# Designing a Minibinder Against a DUF1828 Domain

## The starting design and how it sits

The target is a DUF1828 domain-containing protein from *Lactobacillus crispatus*, and the binder is a 76-residue minibinder. The structures and binding effects described here all come from computer models; none has been measured in an experiment.

Target sequence: MDVYSNSDSLLINRIFDSDDRTTYEMKFLDLNKEEIRVSYVKKEKRYTDEGYTLYLLSEKRKECRLDTLSPELYGALDKIAKKYGVTLINNELMIDKDSSENNIKHYEMANLLNCILAINSLIRFTDIFAHN

Starting design: SLTIELKQDKETGEKTVTVNGTTKDLEPLVYIQFVNFLEALKEAIKIFPKEPVDKRAIEVIKELLEQNKEYKEANQ

In silico complex, binder last:
Amino acid sequence: MDVYSNSDSLLINRIFDSDDRTTYEMKFLDLNKEEIRVSYVKKEKRYTDEGYTLYLLSEKRKECRLDTLSPELYGALDKIAKKYGVTLINNELMIDKDSSENNIKHYEMANLLNCILAINSLIRFTDIFAHN
Amino acid sequence: SLTIELKQDKETGEKTVTVNGTTKDLEPLVYIQFVNFLEALKEAIKIFPKEPVDKRAIEVIKELLEQNKEYKEANQ
């Protein structure tokens, strides 16, 4: 696994490259104060959060005894994802490379990152962060 | 400074959120978080009708402004 400095240093701290995927550690923190990661799966030509965003949401709701994902919340997550061109399937957020007409380098990765940031922000409106 | 106003239409019950102020002093990484926070806020007012969404939003904005101050000091 190789670590590179990225040519777009505004958003990315580190790059971990392996045979099957490239993982980008971003300059943004998740709900656990750890750097958000986005993986590019080379065979699928797809960016993914590997399901970690919804895993964190589910874990945080359990800690506050919010143990059921309501249809309204799921609908909001799906609506947000669609705004960024991101697909939510089996608790995984993903976007295919070249899924847009835009040819800007890393455009789809940035859309996935923005989607992750929006979803992380959504759970800040619950009681689970009122006790921080 | 940034301010948030939550309004509810008395006839329809529809809630709207207005954010006022300027983003000109926001560092790029903070600005990115702010715009995505606004997208989340639009959905939050619909799905958390009994939560104090405006108070939670103020808390988030305060955190972003503190983060902005830290970035400005680091970039000096």

The binder meets the target mostly through two helices and the loop between them. Along helix 1, L29 touches the target's L10, K27 and F28, N36 hydrogen-bonds to Y84 and N114, and I47 lies against E72, L73, A76 and L122. The target's F125 is a hub, touched by the binder's F37, L41, A44, F48, V53 and R56. Charge pairs frame the site: binder E39 with target K83, R56 with D127, and E63 with R124. Two like-charge pairs also sit close: binder K46 near target K79, and binder E51 near target D127.

Each variant below starts from the best design so far, and a mutation is kept only if its variant ranks better.

## The two ends of the helix pair

Q: What happens with L to F at position 29, early in helix 1, together with E to F at position 51, at the start of helix 2?

A: This variant ranks far worse, so the starting design remains the best design so far. L29 had touched the target's L10, K27 and F28, while E51 sat near the like-charged D127. The model gives no reliable placement for either new ring, so the contacts cannot say which mutation does the harm.

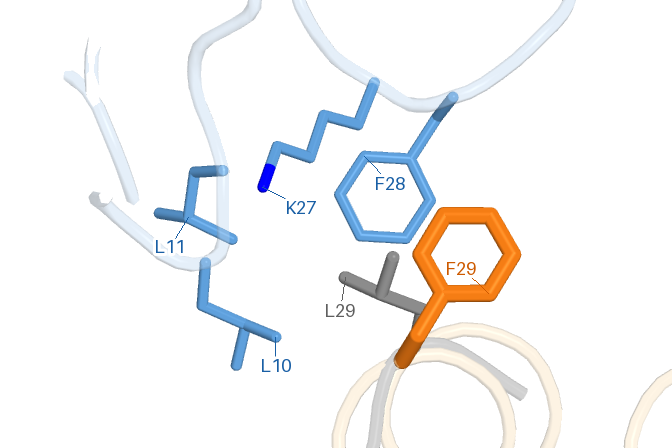
L29F beside the target's L10, L11, K27 and F28, with the old side chain in gray, the new one in orange and the target's residues in blue. The close-ups each come from a single predicted structure, whose polar contacts are dashed; the text follows the consensus of the predictions, so the two can differ.

Q: What does V to F at position 53, in helix 2, do?

A: It ranks worse, and V53 stays. Both V53 and F53 pack against the target's F125, so the direct contact survives. The losses are in helix 1, where I47 lets go of the target's L73 and L122, and K46 is no longer close to K79. Perhaps the larger ring disturbs how the helices settle.

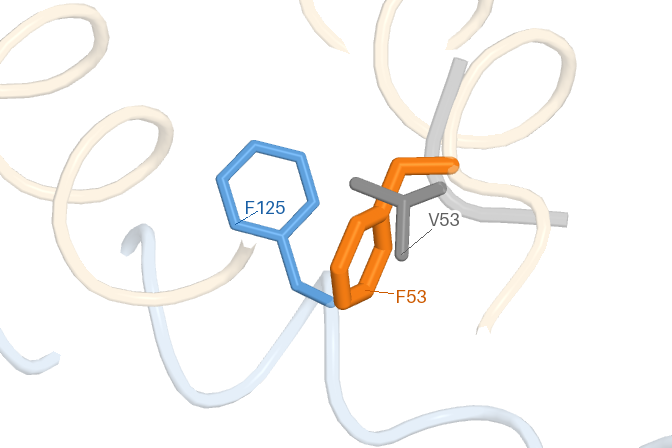
V53F beside the target's F125.

## The middle and start of helix 1

Q: How does N to V at position 36, midway along helix 1, fare?

A: The variant is predicted to weaken binding by a wide margin, and N36 is retained. N36 hydrogen-bonds to the target's Y84 and N114 and also touches L117 and A118. Valine's side chain cannot hydrogen-bond, but the variant has no dependable modelled pose, so that loss is only a possible cause.

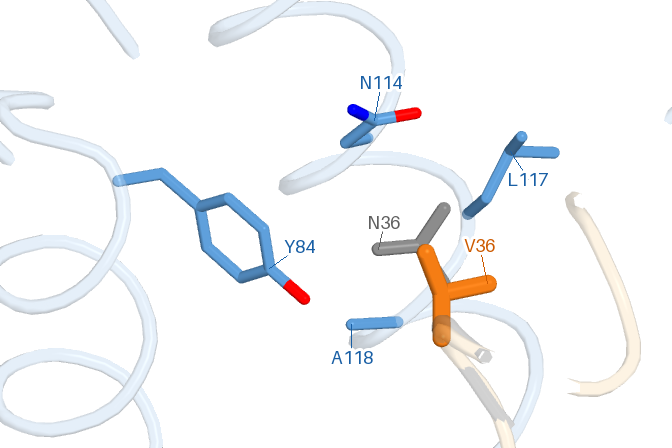
N36V beside the target's Y84, N114, L117 and A118.

Q: What does L to F at position 29 do by itself?

A: It ranks far lower, and the best design so far is unchanged. F29 still meets the target's K27 and F28 but loses L10, and F37 loses its contact with S121. The ring is probably too bulky for the space leucine fills. This mutation alone is enough for a large predicted loss, so the earlier pairing with E51F says little about position 51.

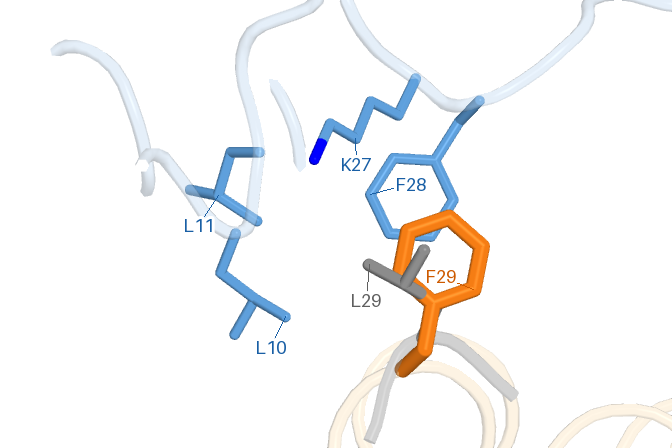
L29F, made alone, beside the target's L10, L11, K27 and F28.

## Helix 2 and its charged partners

Q: What follows from V to A at position 60 and E to I at position 63, both in helix 2?

A: The pair ranks far worse and is not carried forward. A60 touches the target's F125 instead of R124. I63 rests on R124 but cannot replace E63's salt bridge with it, and losing that charge pair is a plausible cost. I47 also loses L122, and F48 loses F125. The two mutations were not separated.

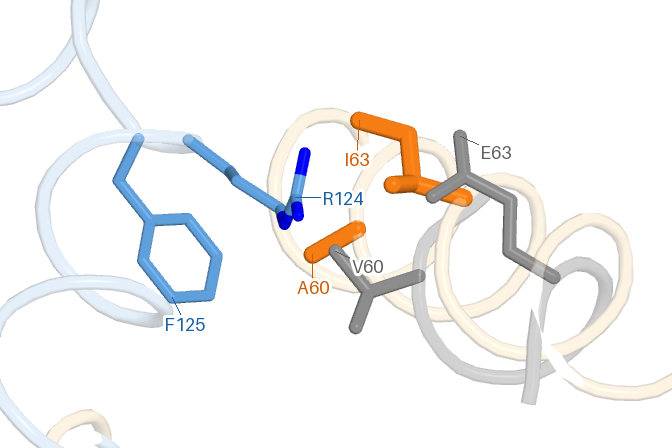
V60A and E63I beside the target's R124 and F125.

Q: What if L29 and I32, both in helix 1, become F, while E63 in helix 2 becomes N?

A: A large predicted loss of binding follows, and all three original residues stay. I32 had packed on the target's F28, and E63 had paired with R124. No trustworthy pose exists for the variant. L29F already ranks far worse alone, so it may account for much of this result, leaving I32F and E63N unjudged.

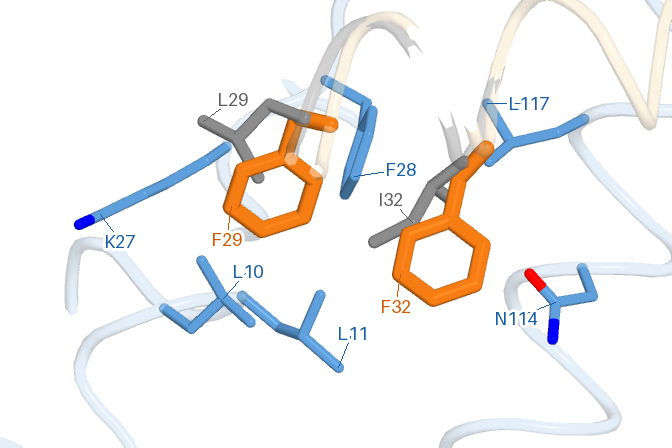
L29F and I32F, laid onto the earlier design's pose, beside the target's L10, L11, K27, F28, N114 and L117.

Q: What do Q to Y at position 33 in helix 1, and R to N at position 56 with V to W at position 60 in helix 2, do together?

A: Together they rank far lower, and the best design so far holds. Q33 had touched the target's F28, R56 had packed on F125 and paired with D127, and V60 had met R124. The model cannot settle on a pose. Neutral asparagine cannot keep the charge pair with D127, which may contribute, but no mutation can be singled out.

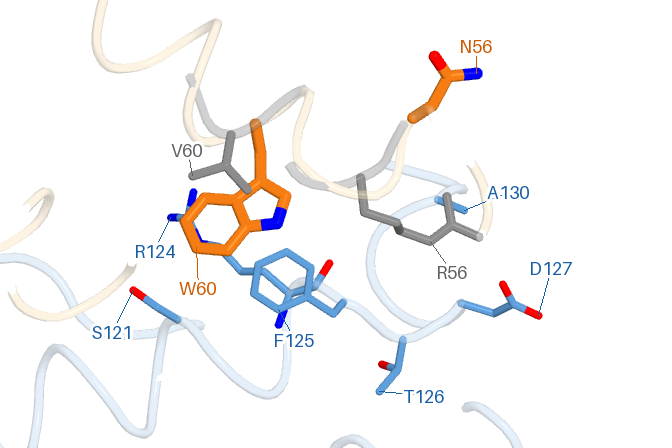
V60W and R56N, laid onto the earlier design's pose, beside the target's S121, R124, F125, T126, D127 and A130.

Q: What comes of K to F at position 46 and I to V at position 47, at the end of helix 1, with E to R at position 63 in helix 2?

A: This variant is predicted to weaken binding greatly, and none of it is kept. K46 had sat near the like-charged K79, I47 had packed on the target's E72, L73, A76 and L122, and E63 had paired with R124. The pose is again unreliable. Placing R63 where it could face R124 would set two positive charges against each other, a likely but unproven part of the loss.

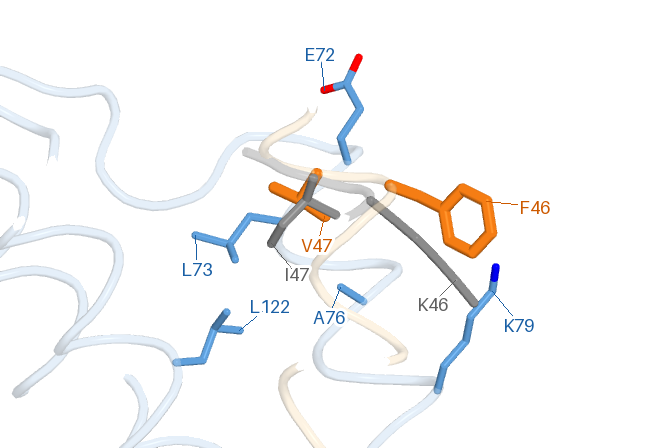
I47V and K46F beside the target's E72, L73, A76, K79 and L122.

## The loop and the start of helix 2

Q: What does P to A at position 52, at the start of helix 2, do?

A: It ranks better and becomes the new best design so far. P52 had no steady contact with the target, whereas A52 packs on I128 and F129. F48 also gains F129, E39 packs on K83, and E43 reaches A76. In exchange, F37 loses S121, and I47 loses A76 and L122. Small, nonpolar alanine seems to suit this nonpolar patch.

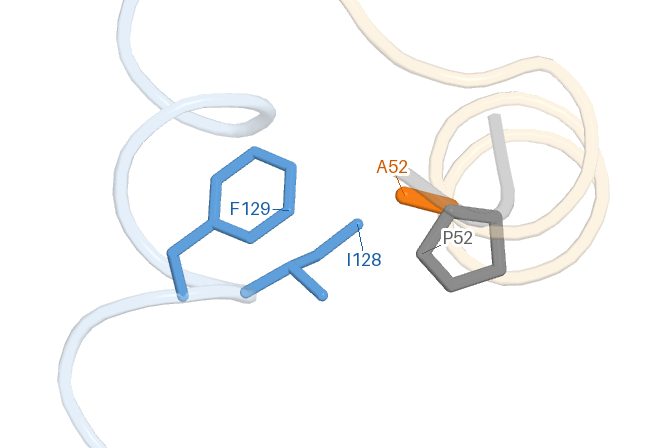
P52A beside the target's I128 and F129.

Q: What happens when F37 becomes D and L41 becomes F in helix 1, and F48 becomes L in the loop?

A: The result ranks far worse, so P52A alone remains in place. D37 gains a hydrogen bond to the target's S121 and a salt bridge with R124, but gives up F125. F41 still packs on F125, while L48 only grazes F125 and T126 and loses F129. Removing two aromatic rings from this nonpolar area probably costs more than the new polar contacts return, though the mutations were made together.

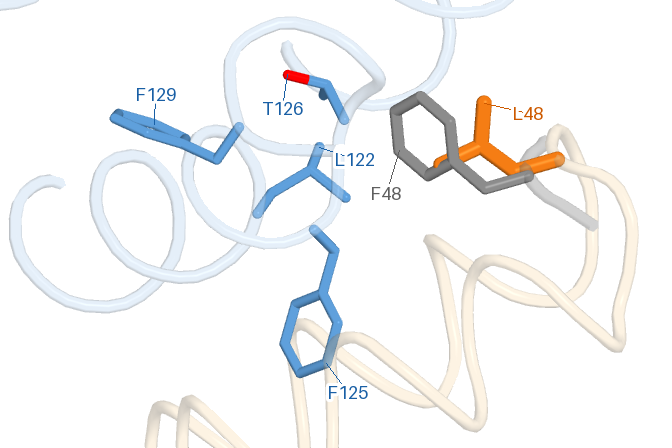
F48L beside the target's L122, F125, T126 and F129.

## Helix 1 against L117, helix 2 against R124

Q: What do N to A at position 36, in helix 1, and V to I at position 60, in helix 2, do together?

A: The pair is predicted to strengthen binding, and both mutations are carried forward. A36 gives up the hydrogen bonds to the target's Y84 and N114 but still packs on L117 and A118. I60 keeps R124 and adds F125, perhaps because isoleucine is larger than valine. The binder's Q67 also reaches the target's own L29. Which mutation matters more is unknown.

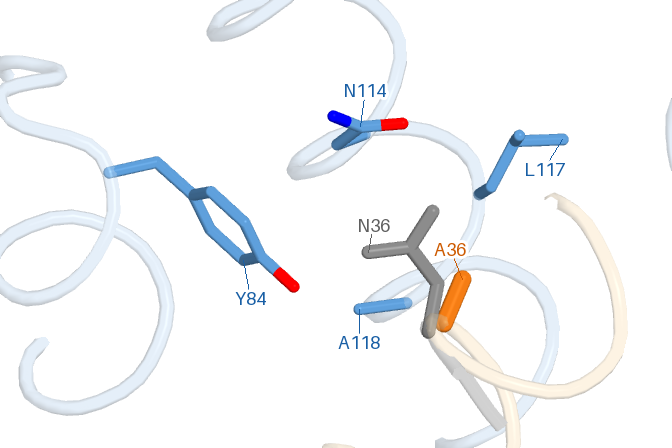
N36A beside the target's Y84, N114, L117 and A118.

Q: What about D to V at position 25, in a strand, with Q to E at position 33 in helix 1 and F to Y at position 48 in the loop?

A: This variant ranks higher, and all three mutations join the best design so far. Position 25 has no steady target contact before or after. E33 packs on F28, where Q33 only skimmed it. Y48 keeps F125, I128 and F129 and adds T126, consistent with its retained aromatic ring. Q67 loses its contacts with the target's L29 and R124. The gain cannot be divided among the three.

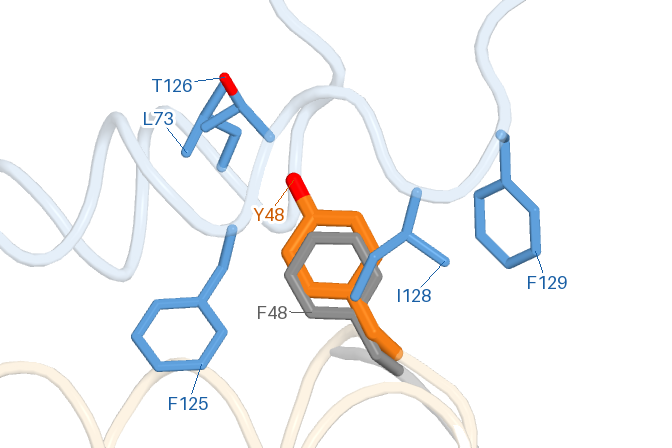
F48Y beside the target's L73, F125, T126, I128 and F129.

## Around F125 and K79

Q: What does L to F at position 41, in helix 1, do on its own?

A: It ranks about the same, and L41 stays. Leucine packs on the target's F125, while F41 makes only a marginal contact. Extra size seems to bring no benefit here. In this background at least, the mutation is close to neutral, so it is an unlikely main cause of the earlier loss alongside F37D and F48L.

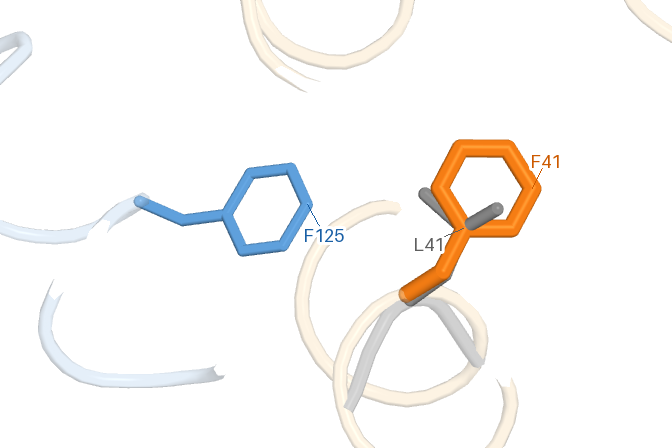
L41F beside the target's F125.

Q: How do I to K at position 32, A to F at position 44 and K to Q at position 46, all in helix 1, behave together?

A: They rank far worse, and the best design so far is unchanged. Yet several contacts look favorable: K32 hydrogen-bonds to the target's N114 and packs on F28 and L117, F44 touches L122, F125, T126 and F129, and E43 pairs with K79. Against that, Y48 loses F125, A36 loses A118, and I47 loses L73. The bulky F44 may crowd its neighbors, but the contacts do not fully explain so large a drop.

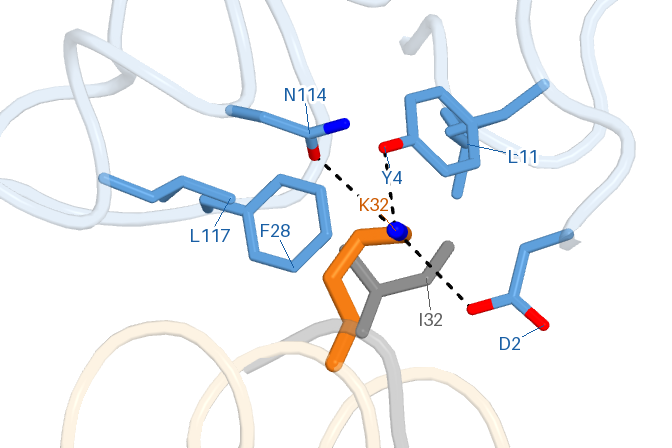
I32K beside the target's D2, Y4, L11, F28, N114 and L117.

Q: What does I to V at position 60, in helix 2, do?

A: Predicted binding is essentially unchanged, and I60 stays. I60 packs on the target's R124 and F125, while V60 just brushes R124. The side chains are similar in size and both nonpolar, which may be why the difference hardly registers.

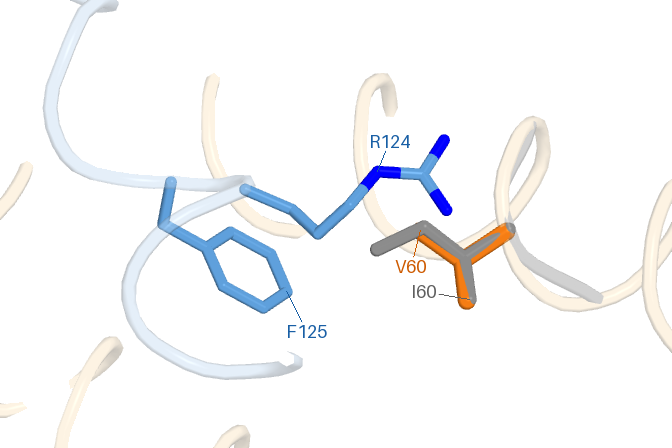
I60V beside the target's R124 and F125.

Q: What does E to Q at position 43, in helix 1, do?

A: It ranks level with the best design so far, and E43 is kept. Q43 still packs on the target's A76 and I80 but loses K79. F37 and A57 also lose F125, and Y48 loses T126. The negative charge near K79 does not appear essential, perhaps because the rest of the side chain keeps its nonpolar contacts.

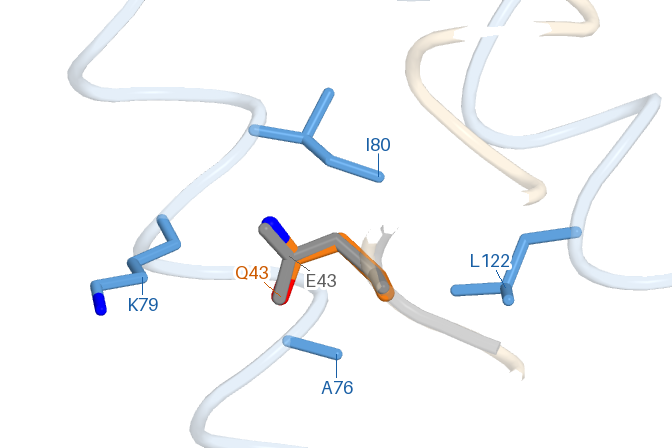
E43Q beside the target's A76, K79, I80 and L122.

## The best design overall

The best design overall carries D25V, Q33E, N36A, F48Y, P52A and V60I. It ranks far better than the starting design, and its modelled interface is confident.

Final design: SLTIELKQDKETGEKTVTVNGTTKVLEPLVYIEFVAFLEALKEAIKIYPKEAVDKRAIEIIKELLEQNKEYKEANQ

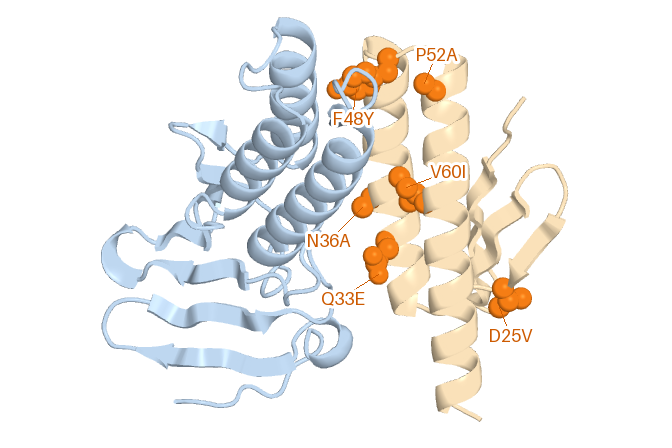
The whole final complex, with the target in pale blue, the binder in pale orange and the side chains that differ from the start as orange spheres.

## What this target wants from a binder

The predictions favor a nonpolar surface around the target's F125, framed by charges that match their partners. Near F125, position 48 does well with an aromatic ring, F or Y. F37 and a modest V53 are the safer choices, since V53F ranks worse alone, while F37D and F48L appear only together in a losing variant. Position 41 accepts L or F, and position 60 accepts V or I.

At the start of helix 1, keep L29: phenylalanine ranks far worse there even alone. At position 36, small alanine belongs to a winning pair, whereas valine alone ranks far worse. Alanine is favored over proline at position 52, beside I128 and F129.

For charge, E63 facing R124 and R56 facing D127 look worth keeping. Every variant that replaces either one ranks far worse, though always with other mutations present. E39 facing K83 is a sensible match that was never tested. Position 43 tolerates E or Q.

Avoid unneeded bulk in tight places and like charges facing each other. Keep some doubt about I32, A44, K46 and I47, whose replacements were tried only in losing combinations.